Scientist: The target is the thiamine-binding protein of Malacoplasma iowae, possibly one domain of it: MKNATLSLKILRINHDKDIVFKMVDDVIDIIKNSNLNYLVGPSETTIDGNIDELMNLLSSIMNFVKESSDPVFISSQFYYQKRGITPLEEKIKNK

The starting design is a 70-residue minibinder: QSRAEVIDEVLDYAERYFGRFRDLRDYLDDSDDDDSSVSITFIIFIDSDGDYVIVAALRSSYADEERRRR

How does it sit?

Colleague: Its first strand pairs with a target strand, through backbone hydrogen bonds from binder V38, I40, F42, I44 and I46 to target Y80, F78, S76, I74 and V72, respectively. Binder I44, I46 and Y52 also lean on the target's helical M62, and F18, in the binder's first helix, rests on target M55. All structures and changes in binding here are computed, not measured.

Scientist: Is the variant with R25M and S48P a weaker or stronger partner for the target?

Colleague: Much stronger, the prediction says. In the binder's first helix, R25 has no lasting contact, whereas M25 lies against target I51 and Y80, plausibly a better home for a nonpolar chain. In a binder loop, S48 only grazes target S69 and P71, while P48 settles on P71. The pose shifts, and binder R3 gains hydrogen bonds to the backbone of target V65 and S68. Neither swap can take sole credit, and both enter the running best.

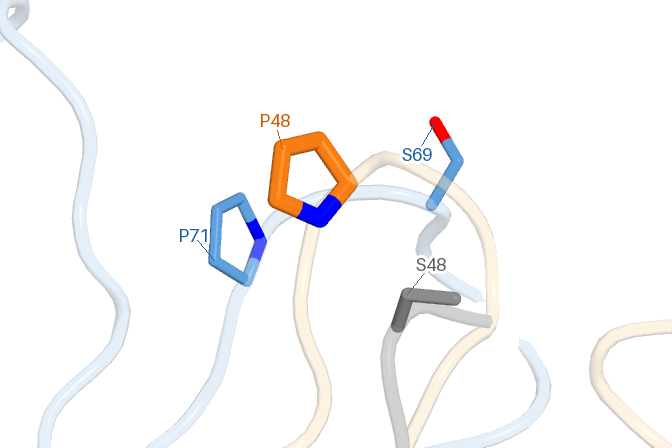
S48P near target S69 and P71, with the old binder laid onto the new pose, the old side chain gray, the new one orange and target residues blue. Here and below, any dashes link polar atoms that lie close in one sampled model; the text goes by what most predictions agree on, which may be fewer bonds.

Scientist: How would you classify F42T with I46V: affinity-enhancing, affinity-reducing or neutral?

Colleague: Strongly affinity-reducing, as modelled, so neither is kept. Besides pairing backbones, these strand residues rest on target F78 and V72, respectively. Both swaps remove nonpolar surface, which may matter, but the variant has no reliable pose to inspect.

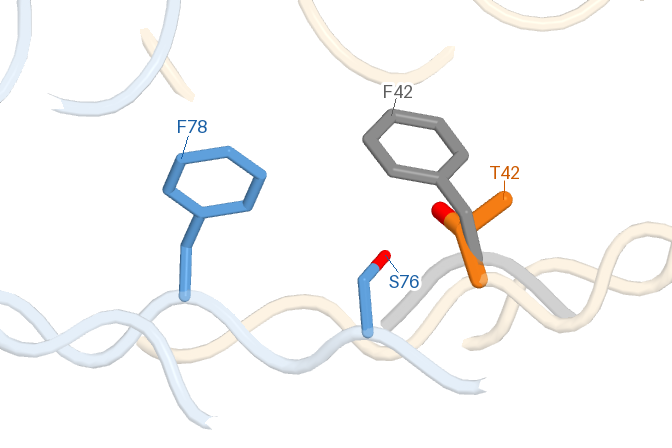
F42T beside target S76 and F78.

Scientist: Would S31A with F45Q be a stronger or a weaker candidate for binding?

Colleague: Far weaker, by prediction, and the running best stands. Binder loop position 31 keeps its backbone hydrogen bond to target K82. On the binder strand, F45 touches target P71, whereas Q45 touches I13, and binder T41 loses target Q77. Trading a ring for a polar amide may spoil the packing, though that swap is not isolated.

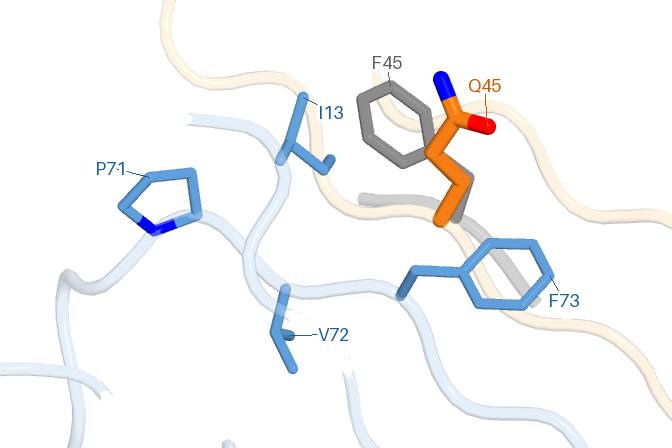
F45Q among target I13, P71, V72 and F73.

Scientist: Do S36I and I40Y make a weaker or stronger partner?

Colleague: A much weaker one is predicted, so both are dropped. Binder loop residue S36 skims target Y80, Q81 and K82, while strand residue I40 pairs with and rests on target F78. Tyrosine may be too bulky there, but without a trustworthy pose either swap could be responsible.

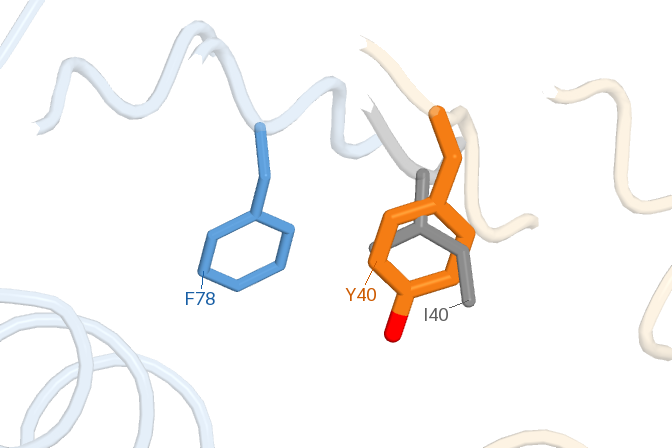
I40Y beside target F78.

Scientist: Classify L11M with F42V for me.

Colleague: Sharply affinity-reducing in the prediction, and not carried forward. Binder L11 reaches from the helix to target S59 and M62, and F42 meets target F78. The variant cannot be placed with confidence. Shrinking F42 again accompanies a loss, suggesting its ring matters, although the more flexible methionine could contribute.

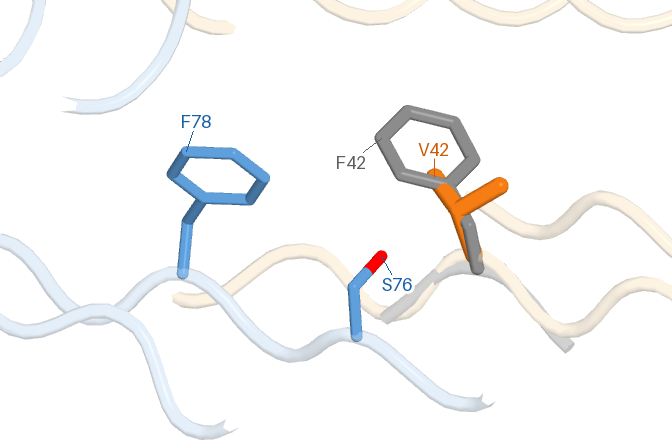
F42V beside target S76 and F78.

Scientist: Would M25F with I46V be a stronger or a weaker candidate?

Colleague: Far weaker, as computed, so M25 and I46 stay. A rigid ring replaces the flexible chain lying on target I51 and Y80, and the side chain on target V72 gets shorter. No dependable pose emerges. I46V has now appeared in two losing pairs, which makes it suspect without isolating it.

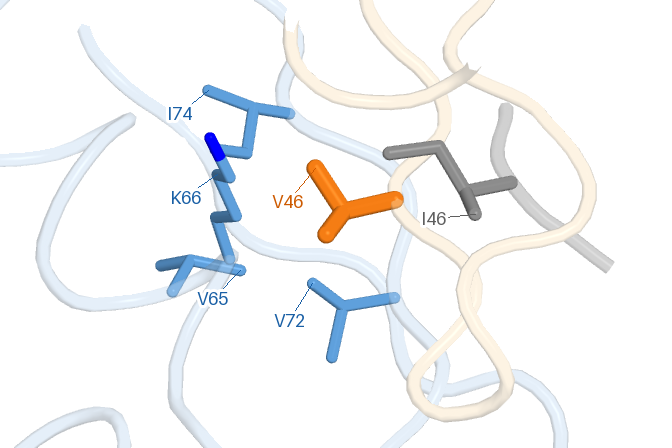
I46V among target V65, K66, V72 and I74.

Scientist: Is V38T alone a weaker or stronger partner?

Colleague: Much weaker, it appears from the prediction, and it is set aside. Binder V38 pairs its backbone with target Y80, while the variant finds no convincing placement. Threonine is nearly valine's shape, with a hydroxyl replacing a methyl, so I infer that polarity is unwelcome at this strand position.

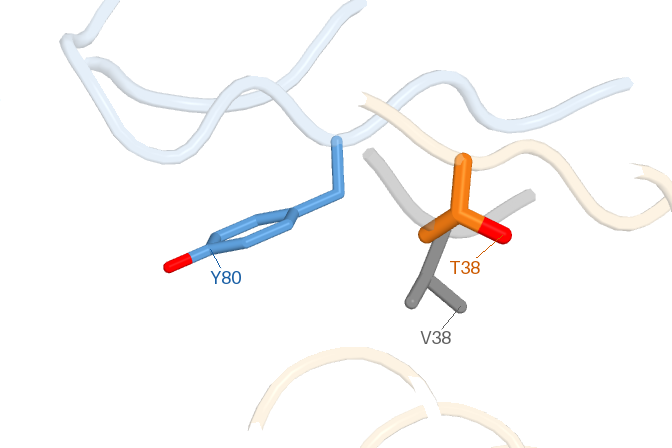
V38T beside target Y80.

Scientist: Is F18I with R22Q enhancing, reducing or neutral?

Colleague: Neutral for predicted affinity, leaving the running best unchanged. On the binder helix, I18 keeps the contacts F18 has with target M55 and F78 but loses I51. Q22 picks up I51 while giving up R22's salt bridge to target D52. These changes may offset each other, and the bridge seems dispensable here.

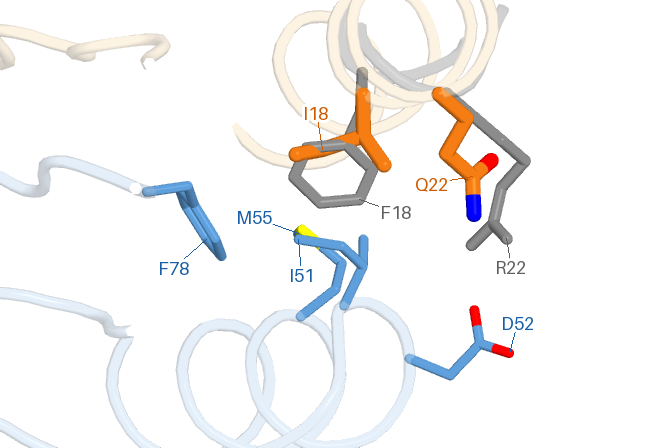
F18I and R22Q near target I51, D52, M55 and F78.

Scientist: What sort of candidate comes from R3L with M25F?

Colleague: A far weaker one, as modelled, and neither swap stays. In the binder helix, R3 hydrogen-bonds to the backbone of target V65, S68 and D70. Leucine's side chain cannot, and L3 holds no stable contact. F25 still meets target I51 and Y80, but the pose shifts, and binder I7 and D8 lose target K66. The contacts point toward R3L without clearing M25F.

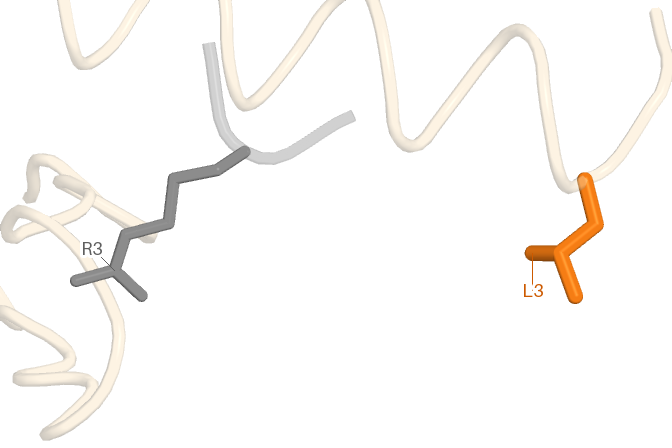
R3L, with the old binder laid onto the new pose.

Scientist: Is F42W with F45Y a weaker or stronger partner?

Colleague: Much weaker by prediction, so both strand phenylalanines remain. W42 keeps target S76 and F78 and adds L58, while Y45 exchanges target P71 for I13. Elsewhere, binder R3 loses target K66 and binder I43 loses target S75. The larger rings may disturb the fit, despite the added contact.

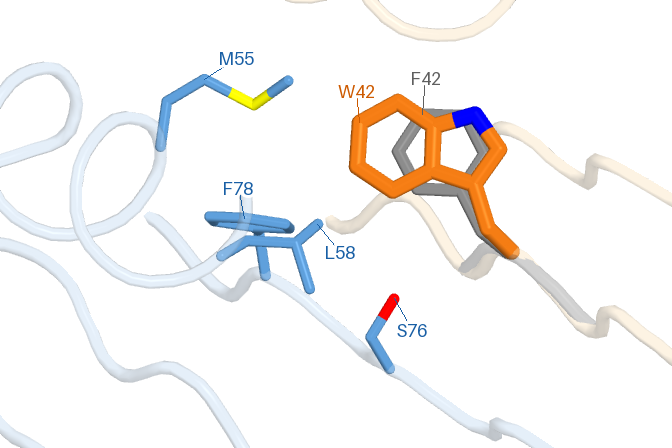
F42W among target M55, L58, S76 and F78.

Scientist: How do you classify I7A with D8Y?

Colleague: Strongly affinity-reducing, as computed, and both are discarded. On the binder helix, I7 rests against target M62 and K66, and D8 forms a salt bridge with K66. Neither replacement keeps a steady contact, and binder R3 loses its bonds to target V65 and S68. Removing both nonpolar bulk and a complementary charge probably loosens this end of the helix.

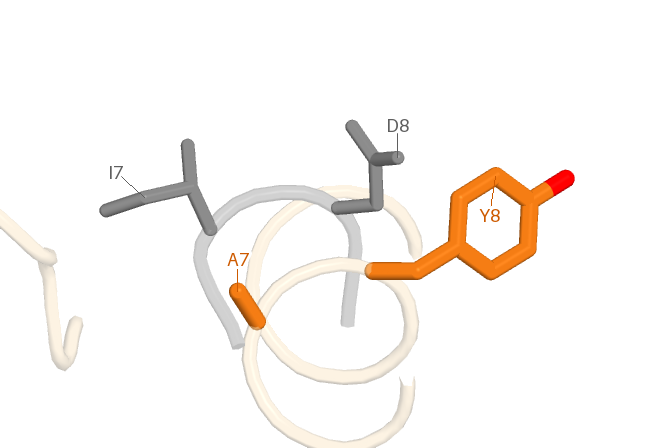
I7A and D8Y, with the old binder laid onto the new pose.

Scientist: Would I43V be a stronger or a weaker candidate?

Colleague: Far weaker, it seems from the prediction, so I43 stays. This strand residue covers target F73 and S75, while valine, one carbon smaller, reaches only F73. The lost packing is a plausible cause, and a new hydrogen bond from binder S37 to target Y79 does not make up for it.

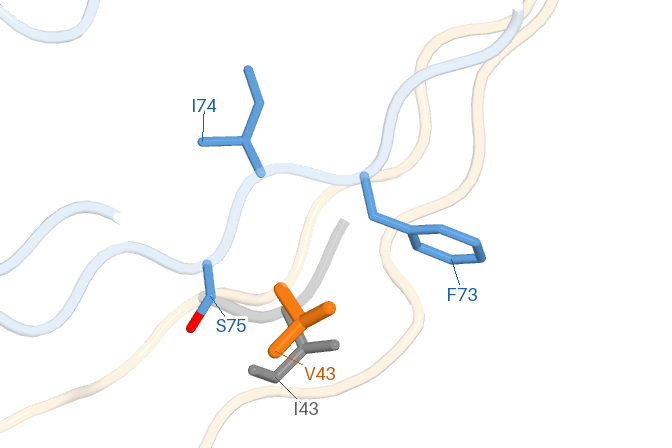
I43V beside target F73, I74 and S75.

Scientist: Is V38A a weaker or stronger partner?

Colleague: Stronger, as modelled, and it joins the running best. A38 preserves the backbone pairing with target Y80. Binder S36 now pairs with target K82, and binder F45 gains target F73. A smaller side chain may let the strand pairing extend, without the polarity that threonine brings.

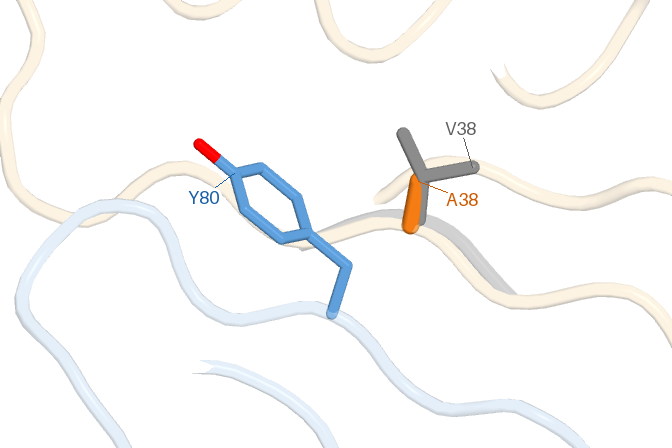
V38A beside target Y80.

Scientist: Which class does D33S fall into?

Colleague: Neutral in predicted affinity, so D33 remains. In this binder loop, aspartate only brushes target K82, while serine makes a backbone hydrogen bond with it. The bond brings no evident benefit, perhaps because water competes for it.

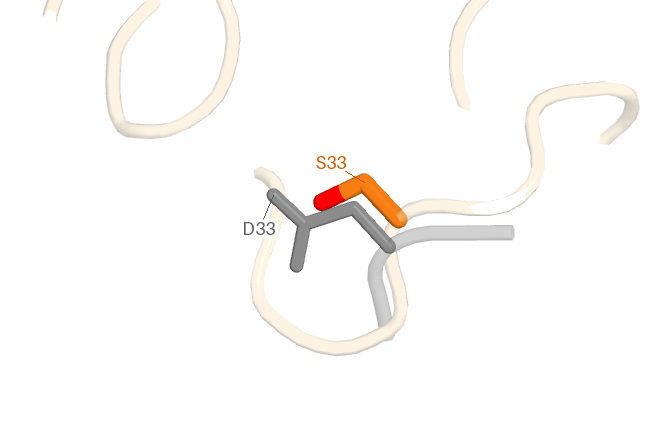
D33S in close-up.

Scientist: Would R22Y with D47I be a stronger or a weaker candidate?

Colleague: Neither; it is predicted to be about equivalent, and is not adopted. On the binder helix, Y22 replaces the salt bridge to target D52 with a hydrogen bond and leans on target I51, possibly an even trade. On the binder strand, D47 scarcely reaches target P71 and I47 has no regular partner, so little seems at stake there.

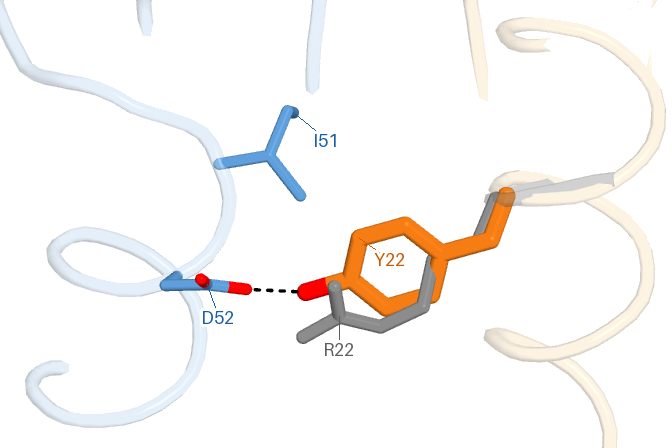
R22Y beside target I51 and D52.

Scientist: Is I7V with I40L a weaker or stronger partner?

Colleague: Stronger, according to the prediction, and both enter the running best. V7 retains the helix's contacts with target M62, V65 and K66. L40 keeps its backbone pairing with target F78 but no longer packs against it. Binder F42 gains target L58, while binder F18 and I46 lose their packing on target I51 and V72. These contacts don't clearly explain the gain or say which swap supplies it.

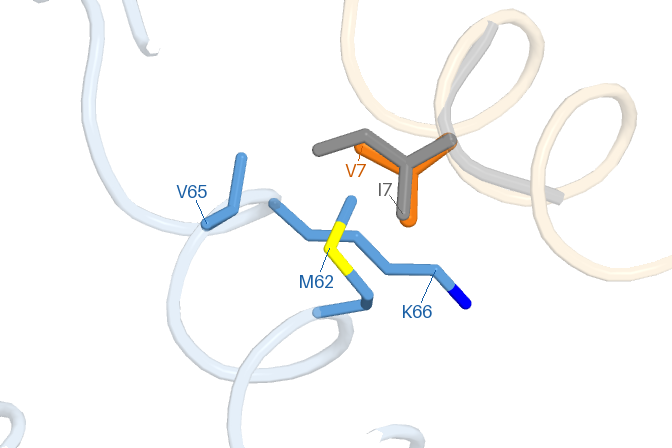
I7V near target M62, V65 and K66.

Scientist: Classify F18L with F21M.

Colleague: Neutral, as computed, so both helix phenylalanines stay. L18 holds target M55 and trades F78 for I51. Binder F21 lies against target I51, M55, F78 and Y80, a patch M21 only skims. New contacts, including binder V10 on target M62 and binder E15 on target M55, may compensate.

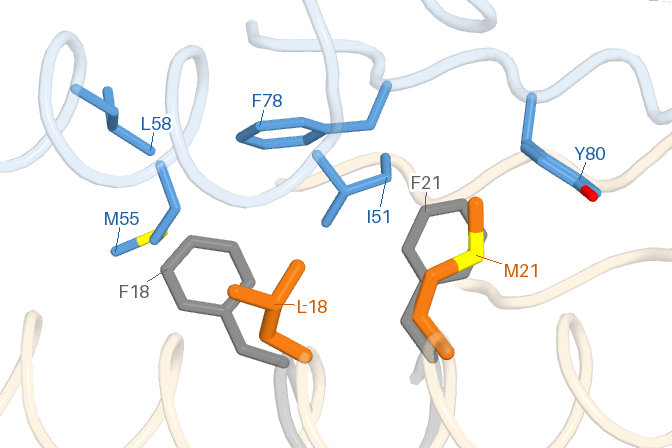
F18L and F21M among target I51, M55, L58, F78 and Y80.

Scientist: Would V7W be a stronger or a weaker candidate?

Colleague: Weaker, the modelling suggests, and V7 is retained. Tryptophan keeps target V65 and K66 but loses M62, and binder R3 loses its bonds to the backbone of target V65 and D70. The large ring may prop this end of the helix away, outweighing gains such as binder F18 reaching target L58.

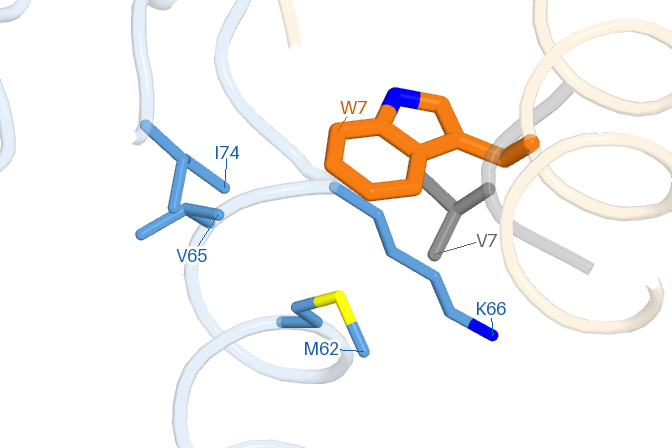
V7W among target M62, V65, K66 and I74.

Scientist: Is I46L a weaker or stronger partner?

Colleague: Apparently neither, by prediction, so I46 stays. Both residues pair their backbone with target V72. Nearby, binder F45 exchanges target F73 for P71. Leucine matches isoleucine in size and nonpolar character, which may be enough at this strand position.

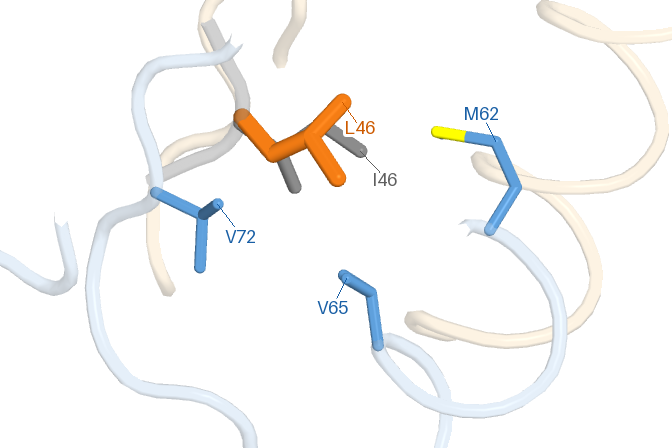
I46L near target M62, V65 and V72.

Scientist: Which design is best overall?

Colleague: The one carrying I7V, R25M, V38A, I40L and S48P, which has a confidently modelled interface and is predicted to bind far better than the start: QSRAEVVDEVLDYAERYFGRFRDLMDYLDDSDDDDSSASLTFIIFIDPDGDYVIVAALRSSYADEERRRR

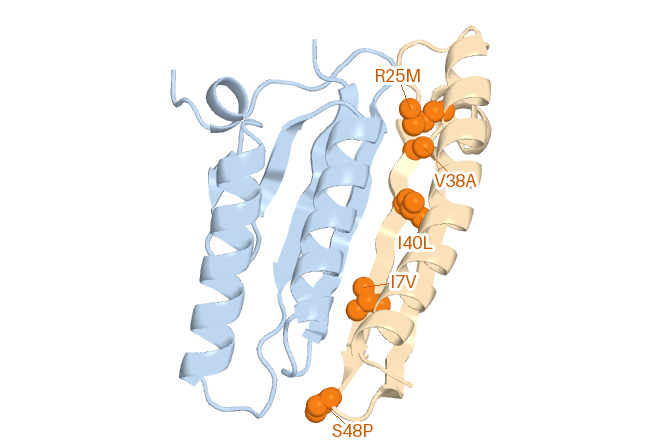
The whole final complex, with the target pale blue, the binder pale orange and side chains that differ from the start as orange spheres.

Scientist: So what does this target want from a binder?

Colleague: The predictions favor a strand paired along target V72 to Y80, with backbone bonding continuing to K82. On that binder strand they favor small, nonpolar A38, aliphatic residues at 40 and 46, isoleucine at 43 covering target F73 and S75, and phenylalanines at 42 and 45. Just beyond it, binder P48 rests on target P71.

They also favor a helix alongside, with binder R3 bonding to the target backbone, a medium-sized aliphatic residue at 7 against target M62, V65 and K66, and binder D8 opposite that lysine. Nonpolar binder residues at 11, 18, 21 and 25 cover the surface around target I51, M55, M62, F78 and Y80. Binder positions 18, 21, 22, 33 and 47 show some latitude, and 46 accepts leucine.

The clearest things to avoid for predicted binding, each shown by a lone swap, are polar threonine at 38, the shorter valine at 43 and bulky tryptophan at 7. Replacing R3, D8, F42 or F45, or introducing A7, F25, Y40 or V46, also looks unfavorable, but that evidence comes only from paired swaps.